The target is FAD assembly factor SdhE from Alphaproteobacteria, with this sequence: MDTRRRKLKFRAWRRGFREMDLLMGSFADQYLDTYDAAQLDQFEALLDLPDWEVFAWLVGQNEVPEDDRSMVLDQLIAFKYAAQAG

The starting binder is an antibody Fv: VH: EVQLVQSGAEVKKPGESLKISCKGSGYTFTDFYIGWVRQMPGKGLEWMGDISPDSGLAYYSEKFKVQVTISADKSISTAYLQWSSLKASDTAMYYCARAAEDSFLSLAYWGQGTLVTVSS VL: DIVMTQTPLSLSVTPGQPASISCRSSQSLQGILFGTFLHWYLQKPGQSPQLLIYEVSNRFEGVPDRFSGSGSGTDFTLKISRVEAEDVGVYYCMQQAQDPPTFGQGTKVEIK

Folding the sequences together gives this model.
């Protein structure tokens, strides 16, 4: 695992509130090793957004603005439902 | 059996450096975060920070961010807490603790503590 | 930082009698997805802290069933149904809902 992926996984686990840590960190552990550079860029962009805003999308409290949609975000939304089932 | 064994008590003078250790055994060291907790004499518990031994990246509470360095040597399953220049106010008991396995808890298994005494 | 406030700070109990410790947080610890990250620890005299209860009400392995936890939001309670001599020590609540994790001031439990 290269340095970029290691740092992104660490960032994903350190969101600052526990539910977001668990969701983003678990997602990163499962998927980041399979991502290409463009997908890593999309994931990094999500980590740069306000965490409560992203969380509100993931739990269905707010709709995702069209300008913020991405393949990685779609995959993260799908992962959130699987993590809740588990 | 999960065990965290800390280095022995230290008596130091202000201005000296110190590095104390926490060795994990009975589990895969790189799979779990190691946290550090301070307990000043007669006082409660304070979370200082933690480290991912796999990545080597540490995260600190704002209070301790410039006062200590947290590190790990995964080749010997050991985490460290380090001061470059001790102050008398660093006199305390220091604990390391490991996260639980399949739970969302970060401080499940605790070391025995290292007493650090800093006096002139 | 979330401030955790314990009451009482000291408790003297007749052996075999119940004990109850309150923990209040400065803001809600209530989770939406994974639960409420409020935990209880016991530090017996001369020992390191040991986990008793995690996520409000789950007993950690090896913890006797006389220990129970309850609560939600900002108000949480640890109960000991019948205090024994081995239960003496300082009890701490701790939140892990928001960084940094923070502890209550502790409640010292003694036997009368």
């Amino acid at each position: 695992m290269d340095t970029r992926r290691r740092k992104l996984k660490f960032r994903a686990w350190r969101r600052g509130f526990r539910e977001m840590d668990l969701l983003m960190g678990s997602f990163a552990d499962q998927y980041l090793d399979t991502y290409d550079a463009a997908q890593l860029d999309q994931f990094e962009a999500l980590l740069d957004l306000p965490d409560w805003e992203v969380f509100a999308w993931l739990v269905g409290q707010n709709e995702v603005p069209e300008d913020d949609r991405s393949m990685v975000l779609d995959q993260l939304i799908a992962f959130k439902y699987a993590a809740q089932a588990g | 059996e999960v065990q965290l064994v800390q280095s022995g008590a230290e008596v130091k003078k202000p201005g000296e450096s110190l590095k104390i250790s926490c060795k994990g055994s009975g589990y895969t060291f790189t799979d779990f975060y190691i946290g550090w907790v301070r307990q000043m004499p007669g006082k409660g518990l304070e979370w200082m920070g933690d480290i991912s031994p796999d990545s080597g990246l540490a995260y600190y509470s704002e209070k301790f961010k410039v006062q200590v360095t947290i590190s790990a040597d995964k080749s010997i399953s050991t985490a460290y807490l380090q001061w470059s220049s001790l102050k008398a106010s660093d006199t305390a008991m220091y604990y390391c603790a490991r996260a639980a396995e399949d739970s969302f808890l970060s401080l499940a298994y605790w070391g025995q503590g290292t007493l650090v005494t800093v006096s002139s | 930082d979330i401030v955790m406030t314990q009451t009482p700070l000291s408790l003297s109990v007749t052996p075999g009698q119940p004990a109850s410790i309150s923990c209040r947080s400065s803001q809600s610890l209530q989770g939406i997805l994974f639960g409420t990250f409020l935990h209880w620890y016991l530090q017996k005299p001369g020992q390191s802290p040991q986990l008793l209860i995690y996520e409000v009400s789950n007993r950690f392995e090896g913890v006797p069933d006389r220990f129970s936890g309850s609560g939600s939001g900002t108000d949480f309670t640890l109960k000991i149904s019948r205090v024994e001599a081995e239960d003496v020590g300082v009890y701490y609540c701790m939140q892990q809902a928001q960084d940094p994790p923070t502890f209550g001031q502790g409640t010292k439990v003694e036997i009368k």

The site is largely helical. On the target, Phe10 and Trp13 form an aromatic patch among the basic residues Arg6, Lys7 and Arg14, and a loop through Gly16 leads to a helix bearing Arg18, Glu19, Asp21 and Leu22. The binder's heavy CDR2 meets the stretch from Arg6 to Arg14, its light CDR3 follows the loop, and its light CDR1 surrounds Glu19 and reaches Phe55 and Val59.

Binder residues are marked heavy or light and numbered sequentially along each chain; unmarked residues belong to the target. Every structure and outcome here reflects how a computational model sees the interface, and none comes from an experiment. Each candidate is compared with the parent sequence, the best design up to that point.

The first candidate carries light p.Phe37Tyr, in CDR1, where the phenylalanine rests against Arg18 and Leu22. The mutation is predicted to be deleterious. No reliable pose emerges, so the cause is uncertain, although an added hydroxyl may be hard to accommodate against a leucine and the aliphatic stem of an arginine.

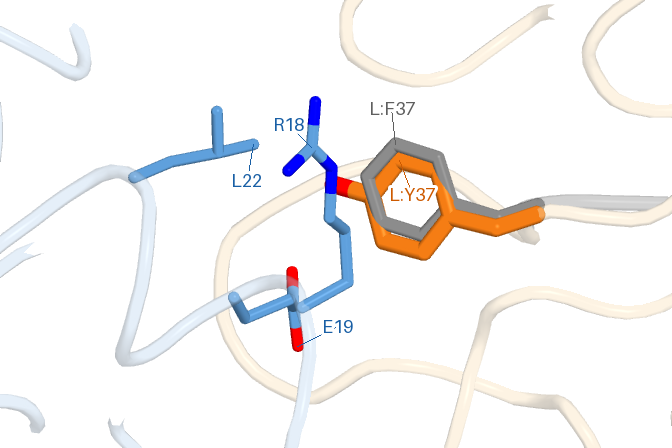
Light p.Phe37Tyr is overlaid on the parent pose, with the old side chain gray, the new one orange and target Arg18, Glu19 and Leu22 blue. Dashes in these pictures mark polar contacts in a single prediction; the text counts only contacts that most of the models share.

In the same loop, light p.Gly35Tyr replaces a glycine that only grazes Glu19. This candidate underperforms in silico. It cannot be placed on the target with confidence; one possibility is that the bulky ring disturbs the loop whose backbone holds Glu19.

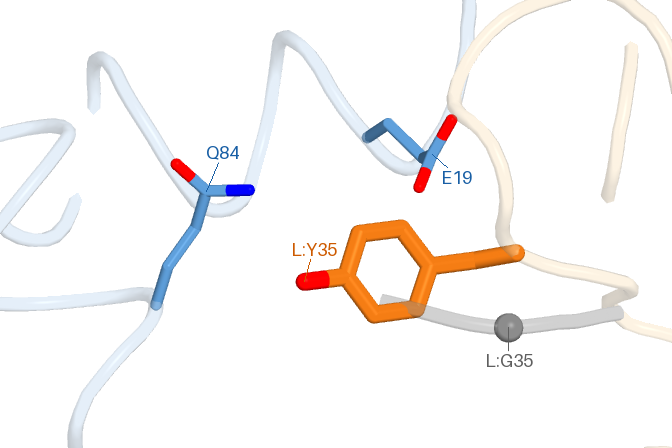
Light p.Gly35Tyr is superimposed on the parent pose near target Glu19 and Gln84.

Heavy p.Ser55Glu alters a CDR2 serine at the fringe of Arg6 and Phe10. The predicted effect is neutral, and the parent sequence stays. The glutamate remains just as peripheral and forms no salt bridge, suggesting that an opposite charge gains little merely by being near an arginine.

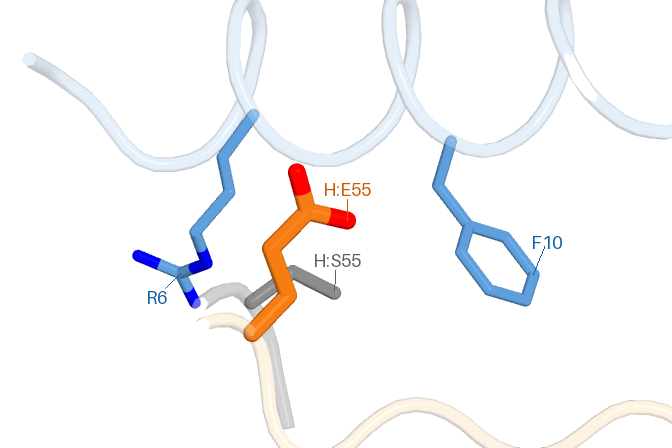
Heavy p.Ser55Glu is shown with target Arg6 and Phe10.

Heavy p.Tyr33Gln removes a CDR1 ring that lightly brushes Phe10, Trp13 and Arg14. The candidate performs about as well as its parent in silico and is not carried forward. Glutamine keeps only a faint contact with Arg14, so the tyrosine probably contributes little that can be lost.

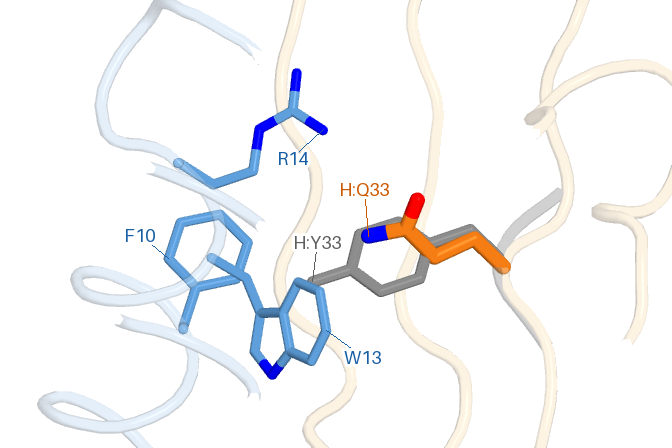
Heavy p.Tyr33Gln appears beside target Phe10, Trp13 and Arg14.

With light p.Phe37His, an imidazole takes the place of the phenyl ring lying on Arg18 and Leu22. The prediction is deleterious. There is no dependable pose to inspect, but histidine and tyrosine are both more polar than phenylalanine, which hints that aromatic character alone is not enough here.

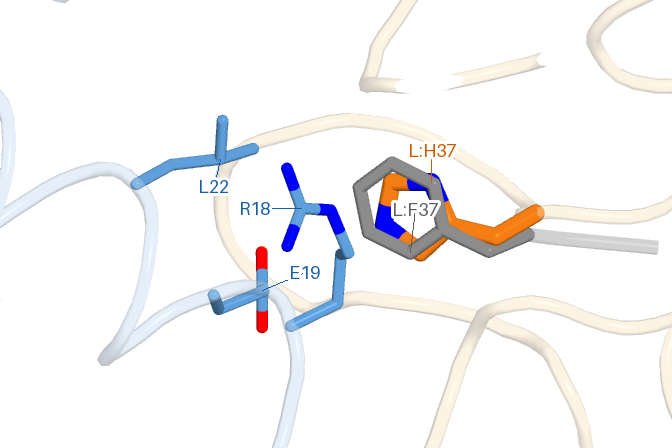
Light p.Phe37His is drawn with target Arg18, Glu19 and Leu22.

Heavy p.Tyr33Phe takes the hydroxyl off the tyrosine that skims Phe10, Trp13 and Arg14. This candidate outperforms in silico and becomes the parent sequence. The phenylalanine now packs against Phe10 and Trp13. Losing the hydroxyl plausibly lets the ring settle into the aromatic patch, making a nonpolar contact that neither tyrosine nor glutamine achieves.

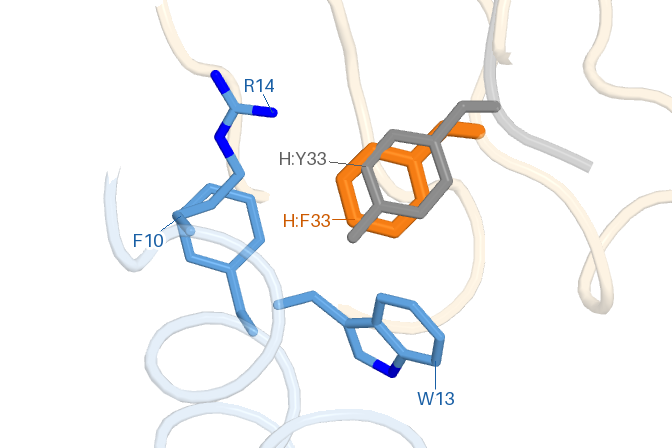
Heavy p.Tyr33Phe is shown among target Phe10, Trp13 and Arg14.

In CDR3, heavy p.Phe104Pro changes a residue that lies against Leu22 and hydrogen-bonds to Arg18 through its backbone. It is predicted to be deleterious. Proline keeps the Leu22 contact but lacks the hydrogen bond, and heavy Leu105 replaces light Gln96 in packing against Arg18. The constrained backbone of proline may be reshaping the loop. The missing bond is unlikely to be the whole explanation, since it also disappears with the neutral heavy p.Ser55Glu.

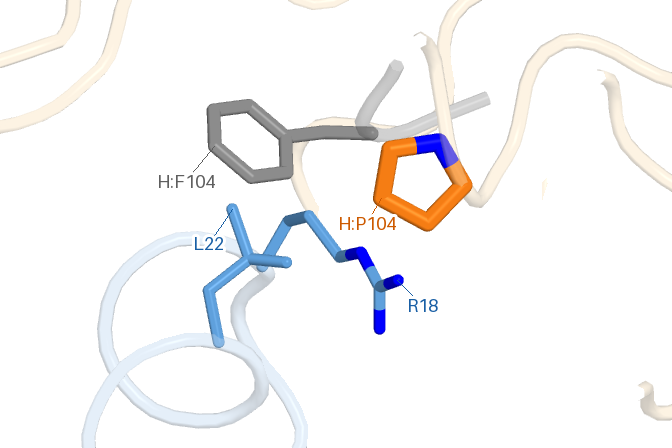
Heavy p.Phe104Pro is seen next to target Arg18 and Leu22.

Light p.Phe37Asp substitutes a short acid for the ring that, in the current parent, covers Arg18, Glu19 and Leu22. The candidate underperforms in silico by a wide margin, and its pose is unresolved. Aspartate might be expected to pair with Arg18, but it also gives up nonpolar surface and would bring negative charge toward Glu19. Together with tyrosine and histidine, it points to a preference for a purely hydrophobic ring.

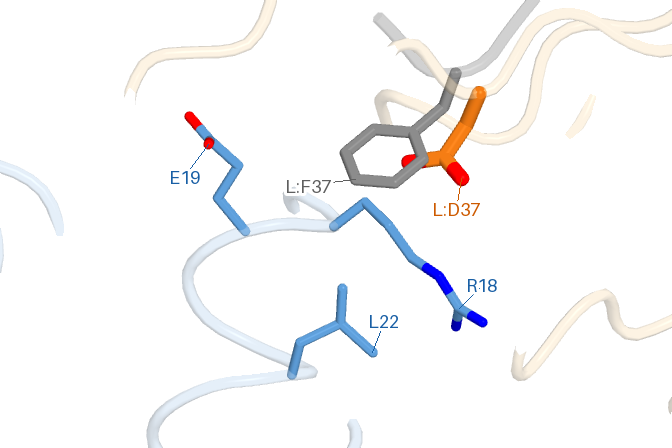
Light p.Phe37Asp appears with target Arg18, Glu19 and Leu22.

Light p.Gly35Asp adds a carboxylate side chain to the glycine at the edge of Glu19. The mutation is predicted to be neutral and is not retained. Aspartate makes no persistent target contact, while nearby light Ile32 gains packing against Val59. Glycine is evidently not essential, and the difficulty with tyrosine may be one of size.

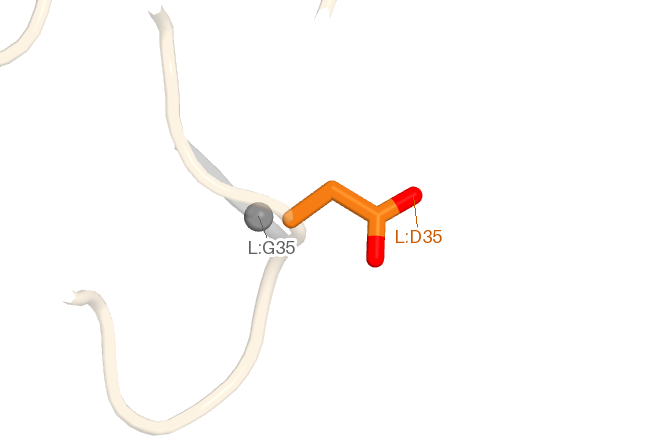
Light p.Gly35Asp is shown with no target residue close enough to draw.

In CDR3, light p.Gln96Asp exchanges a glutamine that leans on Arg18 for a shorter, charged residue. It is predicted to be beneficial and joins heavy p.Tyr33Phe in the parent sequence. The aspartate scarcely reaches Arg18 in this model, and the backbone hydrogen bond from heavy Phe104 to that arginine is lost, so the contacts do not account for the gain. Electrostatic attraction, which needs no close packing, is a reasonable guess.

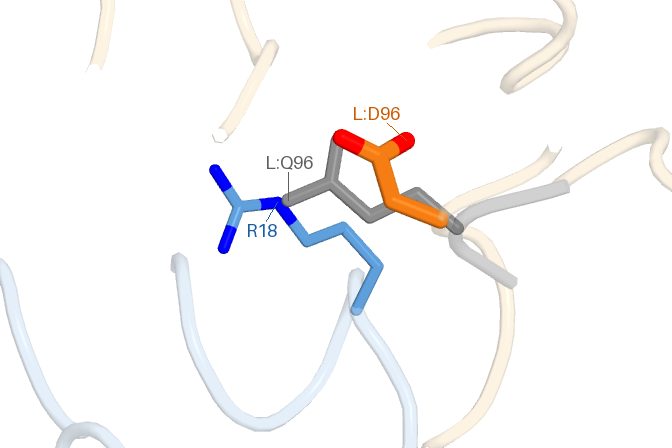
Light p.Gln96Asp is drawn beside target Arg18.

Heavy p.Ser106Leu enlarges a CDR3 serine that has only a glancing contact with Arg18. The candidate outperforms its parent in silico, and the mutation is carried forward. Leucine itself has no steady contact with the target, but its neighbors shift: heavy Phe104 moves from Leu22 to Trp13, and heavy Leu105 gains packing against Arg14 and Asp21. Light Leu33 also loses contact with Gln84. The benefit appears to be indirect, arising from how the heavy loop presents its other side chains.

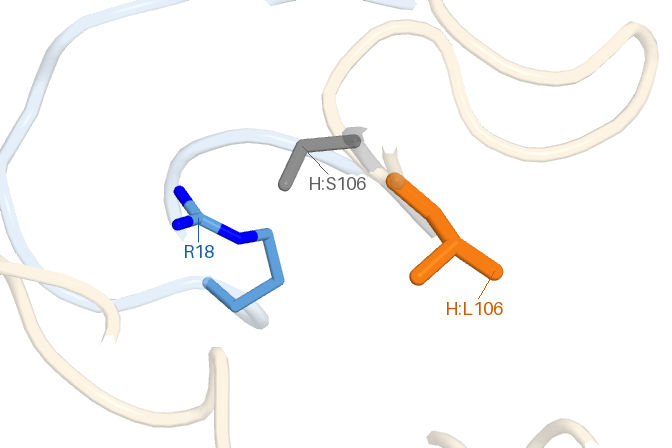
Heavy p.Ser106Leu is shown near target Arg18.

Heavy p.Leu57Arg puts a charge on the CDR2 position that packs against Lys7 and Phe10. The computed effect is deleterious. Arginine preserves that packing but brings its positive charge close to Lys7, making repulsion a likely cost. Contacts also shift around heavy CDR3, and light Asp96 loses a salt bridge to Arg18 that it forms in the current parent.

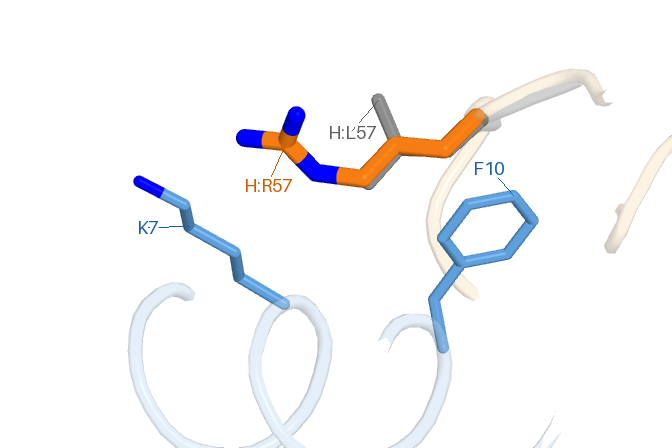
Heavy p.Leu57Arg appears alongside target Lys7 and Phe10.

Light p.Asp99Met replaces a CDR3 aspartate that forms salt bridges with Arg14 and Arg18, lies near the like-charged Asp21, and meets Gly16 through packing and a backbone-to-backbone hydrogen bond. The mutation is predicted to be strongly deleterious. Methionine retains the Gly16 interactions but cannot pair with the arginines. That loss apparently far outweighs any relief of repulsion from Asp21.

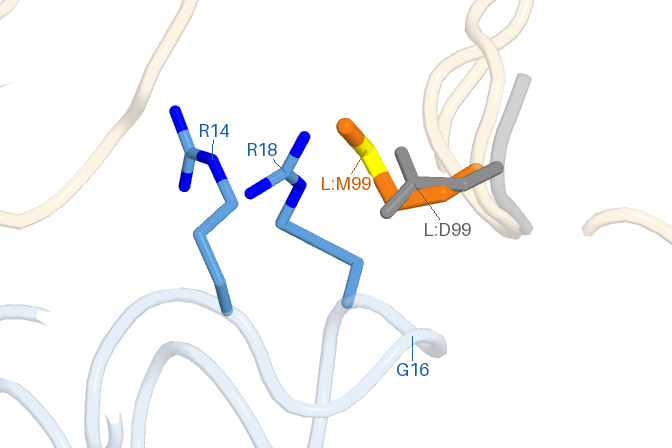
Light p.Asp99Met is drawn with target Arg14, Gly16 and Arg18.

Further along the loop, light p.Pro101Val changes a proline in marginal contact with Arg18. The result is neutral in silico, leaving the parent sequence as it is. Valine is similarly marginal; elsewhere, light Gln98 gains packing against Phe17 and light Asp96 loses its salt bridge to Arg18. These changes may offset each other, or neither may matter much.

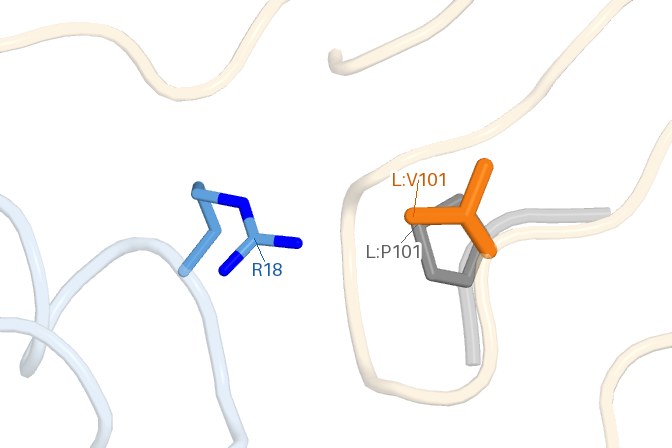
Light p.Pro101Val is seen beside target Arg18.

Light p.Asp99His places an imidazole where the carboxylate links Arg14 and Arg18 beside Gly16. This candidate markedly underperforms in silico. The Gly16 contacts survive, but the salt bridges do not, and heavy Phe33 slips off Phe10. Although histidine can form hydrogen bonds, it seems a poor substitute for a negative charge between arginines.

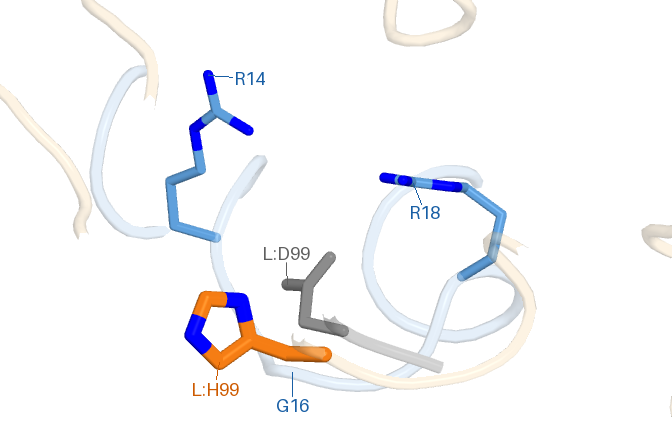
Light p.Asp99His is shown among target Arg14, Gly16 and Arg18.

Heavy p.Leu105Ile moves the branch point of a CDR3 side chain that rests on Arg14, Arg18 and Asp21. It is predicted to be deleterious. Isoleucine holds no stable contact with the target, and heavy Phe104 regains packing against Leu22. Because the two residues are isomers, shape is the probable cause: branching next to the backbone may keep isoleucine from lying where leucine does.

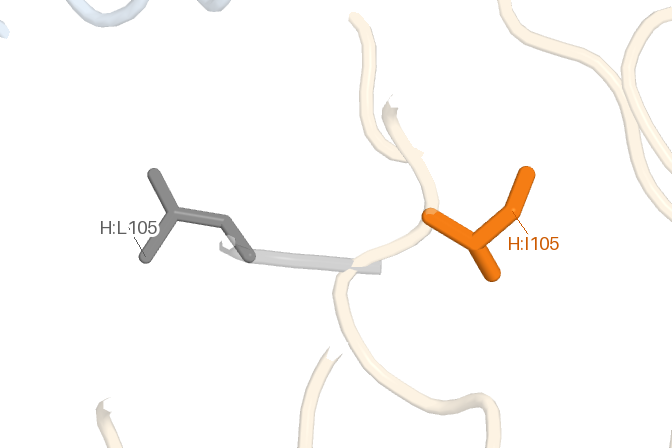
Heavy p.Leu105Ile is shown with the parent binder overlaid on the new pose and no target residue near enough to draw.

Light p.Asp99Ser puts a small hydroxyl side chain in place of the acid that contacts Arg14, Gly16 and Arg18. The candidate falls far below its parent in silico. Serine keeps the backbone bond and packing at Gly16 while losing the salt bridges. Flexible, aromatic and small polar replacements thus fare alike, which implicates the missing charge more than size.

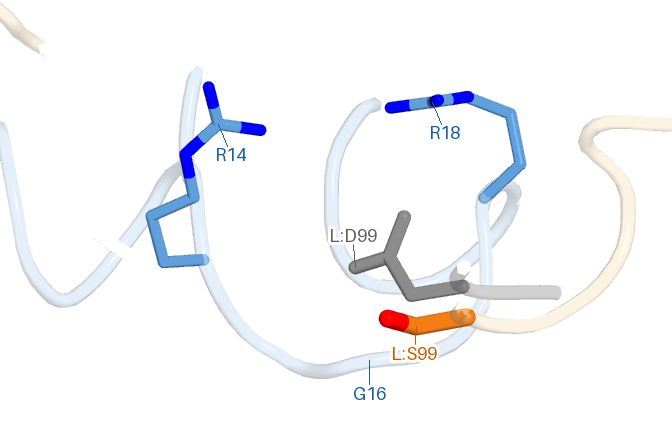
Light p.Asp99Ser appears next to target Arg14, Gly16 and Arg18.

The best design overall is heavy p.Tyr33Phe + heavy p.Ser106Leu + light p.Gln96Asp. It greatly outperforms the starting binder in silico, and its interface is modelled with confidence. Its sequence is: VH: EVQLVQSGAEVKKPGESLKISCKGSGYTFTDFFIGWVRQMPGKGLEWMGDISPDSGLAYYSEKFKVQVTISADKSISTAYLQWSSLKASDTAMYYCARAAEDSFLLLAYWGQGTLVTVSS VL: DIVMTQTPLSLSVTPGQPASISCRSSQSLQGILFGTFLHWYLQKPGQSPQLLIYEVSNRFEGVPDRFSGSGSGTDFTLKISRVEAEDVGVYYCMQDAQDPPTFGQGTKVEIK

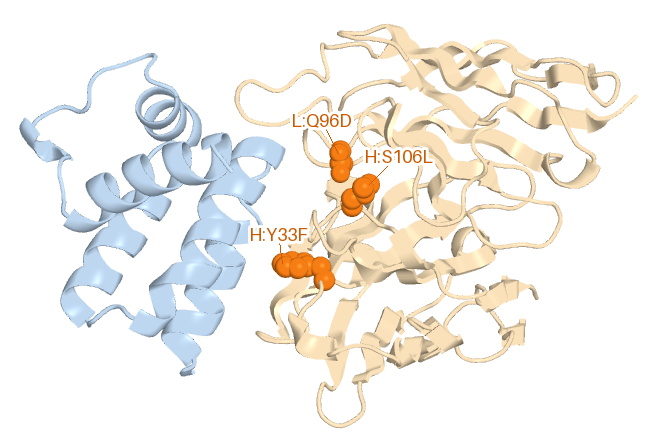
The whole final complex is shown with the target pale blue, the binder pale orange and the side chains that differ from the start as orange spheres.

Against this target, the predictions favor a binder that meets Arg14 and Arg18 with both negative charge and fitted nonpolar surface. Light Asp99 is the clearest requirement, supported by light Asp96 near Arg18, while heavy Leu105 lies along both arginines. Plain phenyl rings are preferred at heavy 33, against Phe10 and Trp13, and at light 37, against Arg18, Glu19 and Leu22. Leucine is favored over serine at heavy 106, probably for its effect on the loop. The modelled interface also includes salt bridges from heavy Asp50 to Arg14 and heavy Asp54 to Arg6, and backbone hydrogen bonds from light 32 to 34 to Glu19, although no candidate mutates those positions.

The predictions argue against removing the charge at light 99, adding polarity at light 37, or placing a positive charge at heavy 57 beside Lys7. They also disfavor a bulky ring at light 35, proline at heavy 104 and isoleucine at heavy 105. Peripheral positions such as heavy 55 and light 101 tolerate the mutations tried, with no predicted gain.